The binder covers a mixed surface on the ClpS core domain-containing adaptor protein of Vibrio azureus: largely hydrophobic strands, bordered by helices and loops that carry charged residues. It is a 73-residue minibinder with an N-terminal loop and two helices. All structures and binding effects here are computed predictions rather than laboratory measurements.

Target sequence: MRAKTMADLLLSCPDCSKQACVKLGQVDRRNNLAWFRSWNCENCGLRIEEDGDETPNKIREILINEEGAWALILSEVSKKASAFKILRDVIGLSLQDVARLRKDKSGCVFIGTKEEVNFYQRKCGELGLELLVIDN

Starting binder: MPSAFARLFGFFAQDPETREALANLLREIREILSELQDPGKSPKEKAALERRLSATVREFQRVIREAIRRRQQ

The predicted pose of the binder on its target:
């Protein structure tokens, strides 16, 4: 069983507006990062399970509030064409993002949830690019 | 497909001052981590660097959470 990858929260029930128990998180599913959210409202009996591929911004906000923001950093010695190609392929940086990154002393290539950062670090590492993780 | 960087920074920090603050904090964190790898650092020096690292990481998280809070208003 993996380490804890989800948050337990109280949010307003979509049906009755009372507080519902919500579990939400992200998981690597078929080499893609997916999200899930499970509602359990004891007031009205609502039980819903949701999932999808690209994590909605509202869910990313909640996860970051619970876990802290994590960051991926490209070292100065790794700033070269092969690394930028990997970052474009895996993380989806634009050519404009690469141009900015070439000049940026922080080396920040991504800020997101714990699971997003871990997922991108693994995928980049599989292609030979090691990124520094800044955690909570 | 929109870039992850543009999606993330547009989400957290729309204003240039917040983006600059985050970049500066991450640069400082990276510098502290590099200094901690210096085998010439004494245990006292390492403890000071670790305290500074913790404080800088806390400030990074505070800036991110404040940006999220402002968007939810």

## Variant 1: F5N and R27V

Problem: Binder loop residue F5 rests on target L93, D97, R100 and V109, while R27 in helix 1 meets target K105 and S106. In which direction do F5N and R27V push binding?

Solution: Upward, in the prediction, and both swaps are kept. The binder shifts, with N5 touching target E54 and making a backbone hydrogen bond to R60; V27 retains the old contacts. Asparagine may suit this polar patch, but this variant cannot separate the swaps.

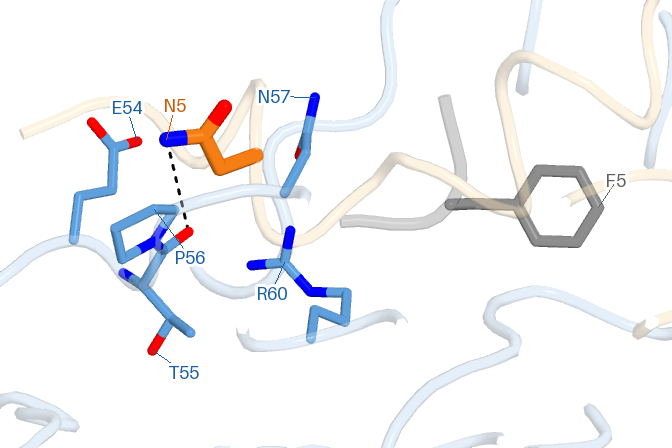
F5N near target E54, N57 and R60, with the old side chain gray, the new one orange and target residues blue. Dashes in these pictures mark polar contacts in a single prediction; only those that persist from model to model count as bonds in the text.

## Variant 2: N5F

Problem: Binder N5 now contacts target E54 and R60. Does reverting it with N5F hurt or help?

Solution: It hurts predicted binding greatly, so N5 stays. F5 settles on target C108 and V109, and binder L26 loses target I134. Asparagine probably supports a better loop arrangement.

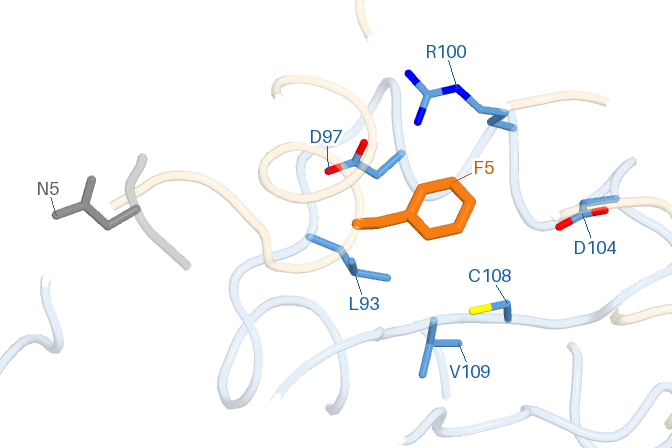
N5F near target C108 and V109.

## Variant 3: L26K and I64A

Problem: Binder L26 in helix 1 lies against target A71, C108 and I134, and binder I64 in helix 2 against target A69. Do L26K and I64A disrupt association?

Solution: Yes, predicted association is severely disrupted, and both are dropped. No reliable bound arrangement emerges. Burying a charge among hydrophobic residues, shortening a packing side chain, or both could be responsible.

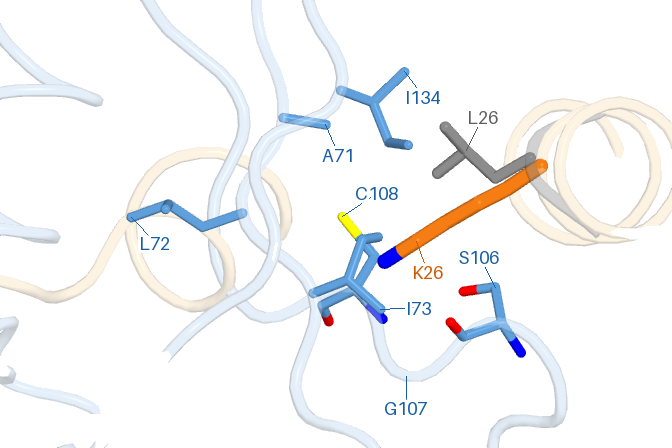
L26K overlaid on the earlier pose, near target A71, C108 and I134.

## Variant 4: N5F and N24D

Problem: Binder N5 contacts target E54 and R60, and N24 in helix 1 hydrogen-bonds to target K105. Is the binder improved by N5F with N24D?

Solution: It appears not; predicted binding worsens, and neither is kept. F5 moves onto target L93, D97 and V109, while D24 finds no steady partner despite its charge complementing lysine. Losing N5 may be explanation enough.

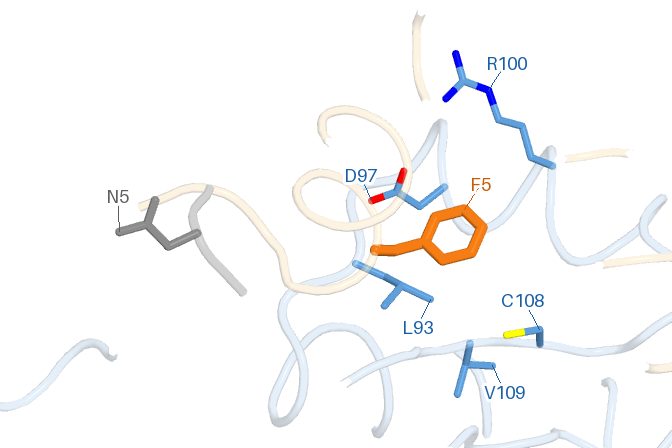
N5F near target L93, D97 and V109.

## Variant 5: F9I

Problem: Binder loop residue F9 sits against target I64 and I111. Does the binder bind better with F9I?

Solution: No, it is predicted to bind worse, so F9 stays. I9 only grazes target I111, the pose shifts, and binder L26 and F60 lose hydrophobic contacts. The smaller, branched side chain probably cannot fill the ring's space.

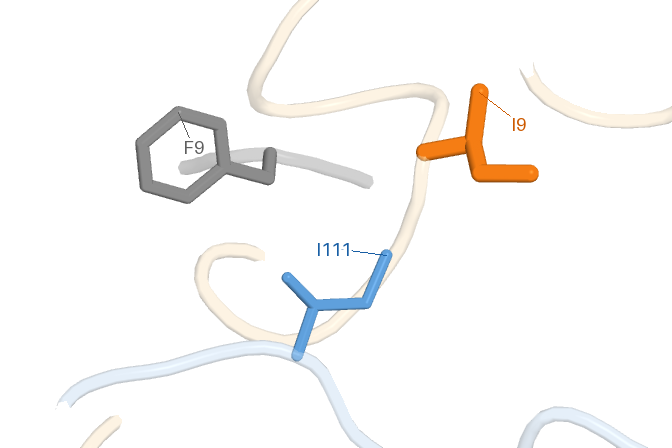
F9I beside target I111.

## Variant 6: S3N and N5F

Problem: In the binder's loop, S3 brushes target E54 and I91, and N5 contacts target E54 and R60. Should S3N and N5F go into affinity maturation?

Solution: No; the pair undermines predicted binding and is dropped. N3 hydrogen-bonds to target Y120 and the I91 backbone, but F5 lands on target R60 and I64, and binder F9 loses target I111. Wherever the ring settles, it seems a poor replacement for N5.

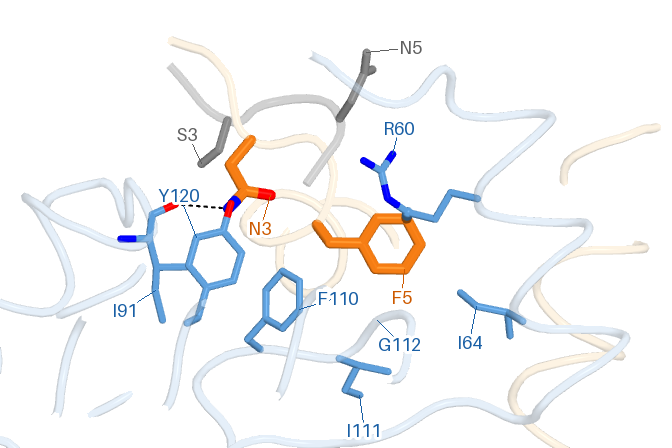
S3N and N5F near target R60, I64, I91 and Y120.

## Variant 7: L33M

Problem: Binder L33 in helix 1 just reaches target I134. In which direction does L33M push binding?

Solution: Nowhere; predicted binding stays put, and L33 remains. Methionine makes the same glancing contact, suggesting a peripheral position.

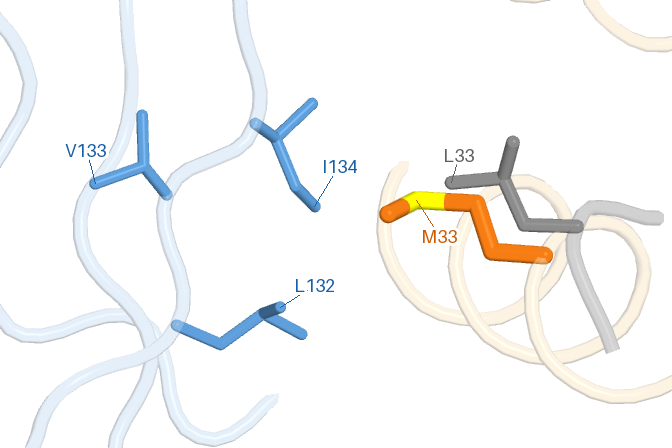
L33M near target L132 and I134.

## Variant 8: A6S and Q72N

Problem: Binder loop residue A6 lightly touches target R60, F110 and Y120, and Q72 in helix 2 hydrogen-bonds to target E61. Do A6S and Q72N hurt or help?

Solution: They help predicted binding and join the best design so far. In a shifted pose, S6 hydrogen-bonds to target D97 and R100, N72 to target K58 and E61, and binder L8 nestles against target L93, D97 and R100. Added polar bonds and packing may both contribute, and neither swap can take sole credit.

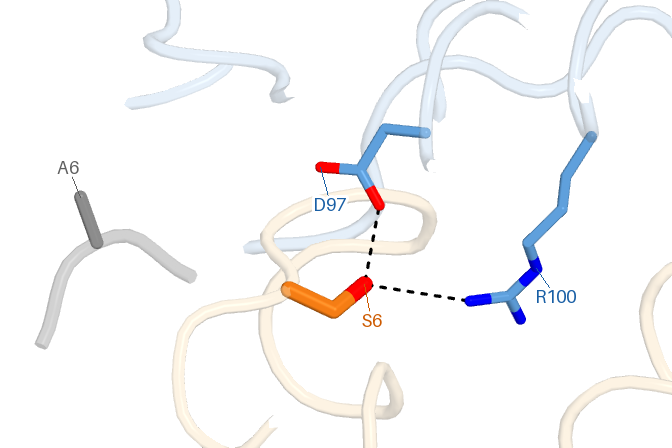
A6S beside target D97 and R100.

## Variant 9: S6E

Problem: Binder S6 hydrogen-bonds to target D97 and R100. Does S6E disrupt association?

Solution: Yes, modelled association weakens, so S6 stays. E6 has no stable contact, binder L8 loses some packing, and F9 loses a backbone bond to target V109. The longer, negative side chain is probably repelled by target D97.

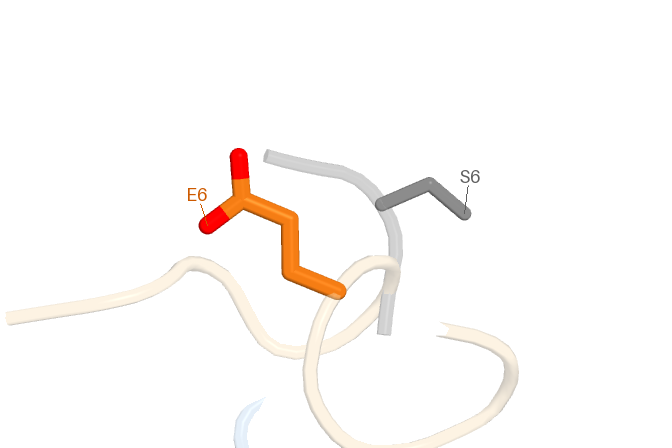
S6E, with no target residue close enough to draw.

## Variant 10: R30L

Problem: Binder R30 in helix 1 leans on target I73 and hydrogen-bonds to the backbone of K105 and S106. Is the binder improved by R30L?

Solution: It appears not; computed binding hardly changes, and R30 remains. Leucine touches only target S106, so the arginine's bonds seem dispensable.

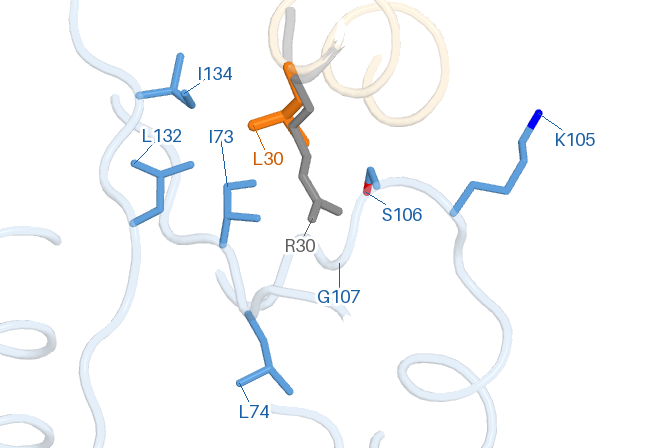
R30L near target I73, K105 and S106.

## Variant 11: V57K

Problem: Binder V57 in helix 2 rests against target N136. Does the binder bind better with V57K?

Solution: Yes, predicted binding is better, and the swap is kept. K57 still touches target N136 and adds a salt bridge to D135 and a hydrogen bond to its backbone. Lysine's reach and positive charge likely suit this acidic edge.

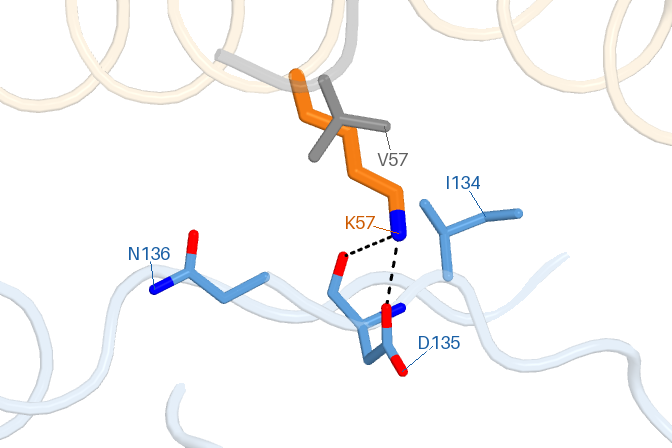
V57K beside target D135 and N136.

## Variant 12: M1N

Problem: M1, at the binder's tip, has no lasting target contact. Should M1N go into affinity maturation?

Solution: It is optional; predicted binding seems unaffected, and M1 stays. Asparagine also finds no partner, which probably explains the indifference.

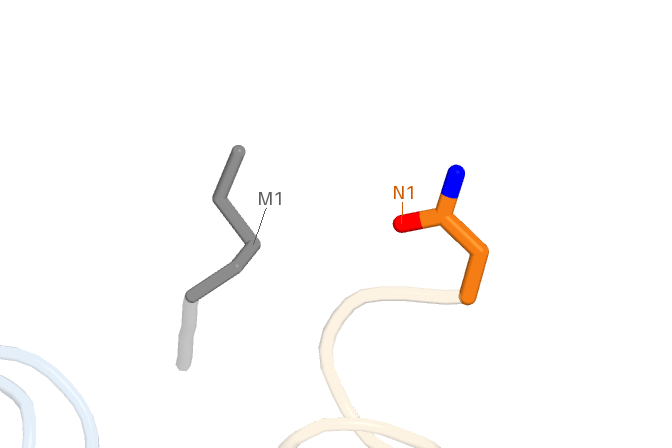
M1N, with no target residue near enough to show.

## Variant 13: V27W

Problem: Binder V27 in helix 1 touches target K105 and S106. In which direction does V27W push binding?

Solution: Nowhere, by the prediction, so V27 remains. Tryptophan contacts only target K105, and binder L26 loses target I73. Extra bulk apparently gains little against this polar loop.

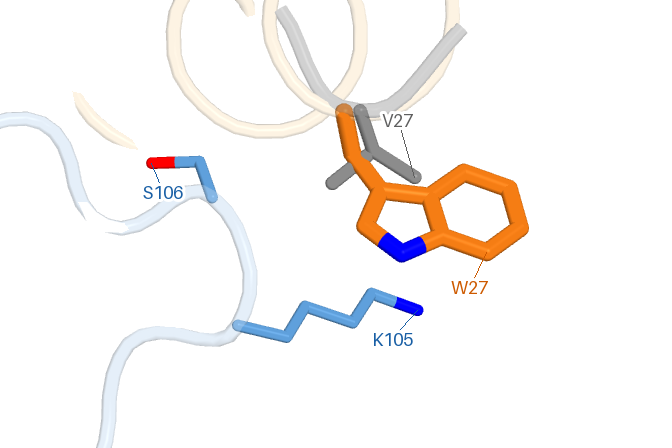
V27W beside target K105 and S106.

## Variant 14: R19E

Problem: Binder R19 in helix 1 sits close to another positive charge, target R100. Does R19E hurt or help?

Solution: Neither; predicted binding is similar, and R19 stays. E19 forms a salt bridge with target R100, while other contacts come and go. The contacts do not explain why the better charge match brings no gain.

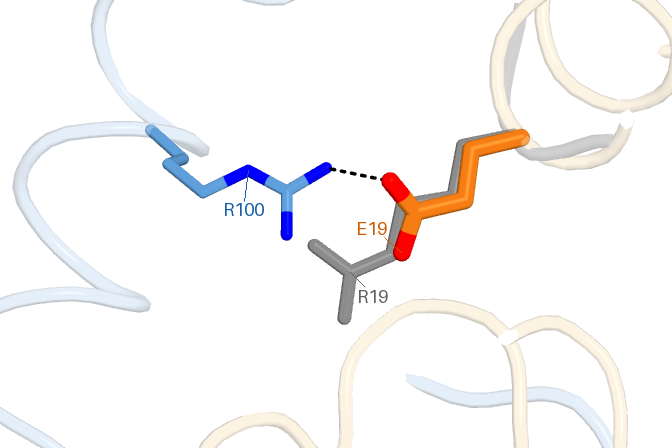
R19E beside target R100.

## Variant 15: R65Y and R71G

Problem: In binder helix 2, R65 hydrogen-bonds to the backbone of target N65, and R71 skims target N57 and E61. Do R65Y and R71G disrupt association?

Solution: No, modelled association is essentially unaffected, and neither is adopted. Y65 lies against target I64, and G71 makes no steady contact. Neither arginine seems essential.

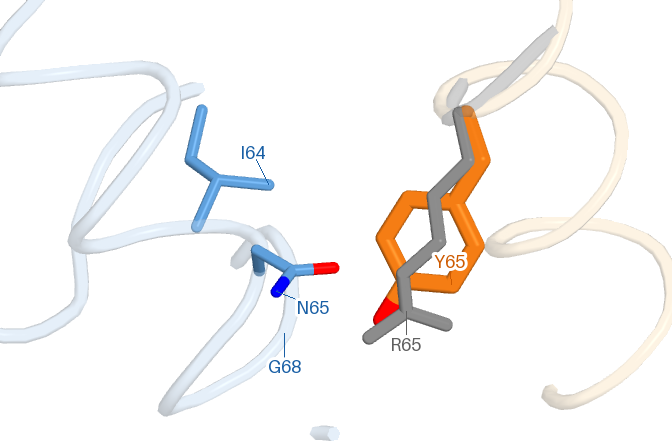
R65Y near target I64, N65 and G68.

## Variant 16: Q61R and I68L

Problem: In binder helix 2, Q61 fits against target G68 and A69, hydrogen-bonding to the latter's backbone, while I68 touches target E61. Is the binder improved by Q61R with I68L?

Solution: It appears not; predicted binding worsens sharply, and both are dropped. R61 bonds to the backbone of target N136 instead, L68 still touches target E61, and binder L8, F9 and F11 lose contacts. Losing glutamine's close fit is the likelier cause, though neither swap is tested alone.

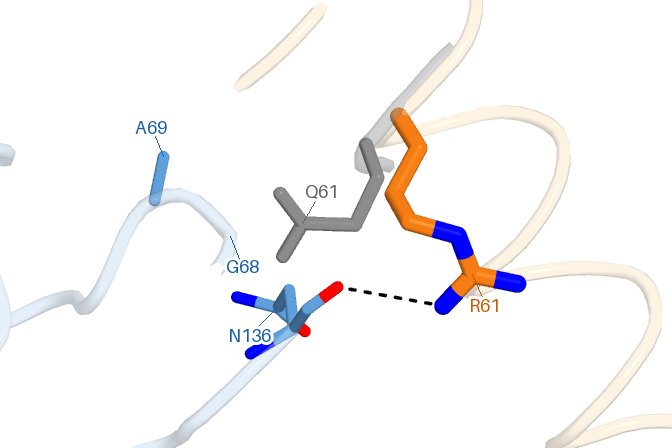
Q61R near target G68, A69 and N136.

## Variant 17: R7K and F60D

Problem: Binder loop residue R7 forms a salt bridge with target E54 and hydrogen-bonds to Y120 and the I91 backbone. F60 in helix 2 covers target I111. Does the binder bind better with R7K and F60D?

Solution: No, computed binding is worse, and neither is kept. K7 trades arginine's network for contact with target G92 and a backbone bond to D97, while D60 has no steady partner. Either the lost network or the lost hydrophobic cover could explain it.

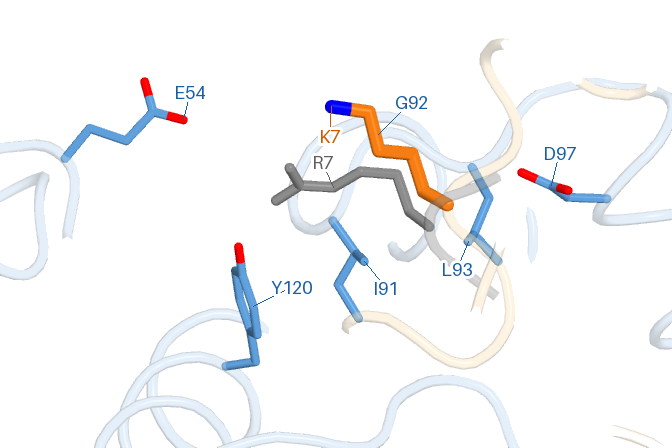
R7K near target E54, I91, G92, D97 and Y120.

## Variant 18: F11Y and R65K

Problem: Binder loop residue F11 lies on target N57, R60 and E61, and R65 in helix 2 bonds to the target's N65 backbone. Should F11Y and R65K go into affinity maturation?

Solution: They are optional; predicted binding barely moves, and neither is adopted. Y11 retains target N57 and R60, while K65 brushes target I64 and N65. Preserving the aromatic ring may be sufficient.

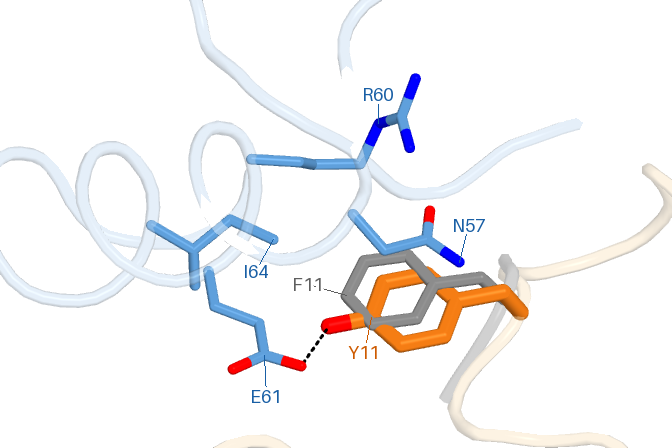
F11Y near target N57, R60 and E61.

## What the target wants

The best design overall carries F5N, A6S, R27V, V57K and Q72N, and is predicted to bind far better than the start.

Final binder: MPSANSRLFGFFAQDPETREALANLLVEIREILSELQDPGKSPKEKAALERRLSATKREFQRVIREAIRRRNQ

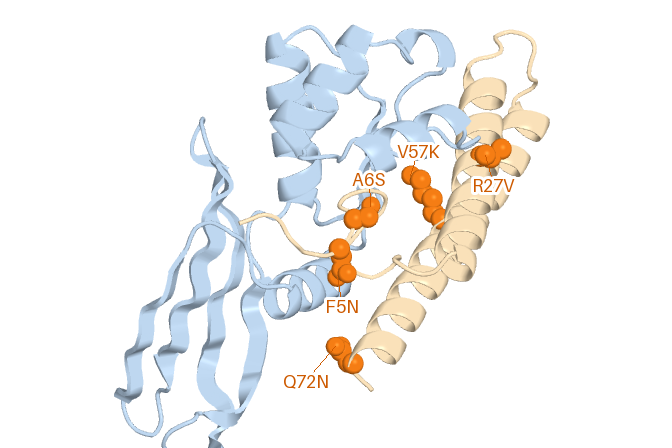
The final complex, with the target pale blue, the binder pale orange and the changed side chains as orange spheres.

In the binder's loop, the predictions favor asparagine at 5, a small hydrogen-bonding serine at 6 beside target D97, and an aromatic ring at 9 against target I111. On helix 2, they favor lysine at 57, opposite target D135. Paired swaps suggest, less certainly, keeping binder R7 and Q61 for their polar bonds, and binder L26, F60 and I64 for hydrophobic packing.

The predictions disfavor phenylalanine at 5, glutamate at 6, the smaller isoleucine at 9, and probably charges facing the hydrophobic strands. Binder positions 1, 11, 19, 27, 30, 33, 65 and 71 tolerate the swaps tried and appear to leave the most freedom.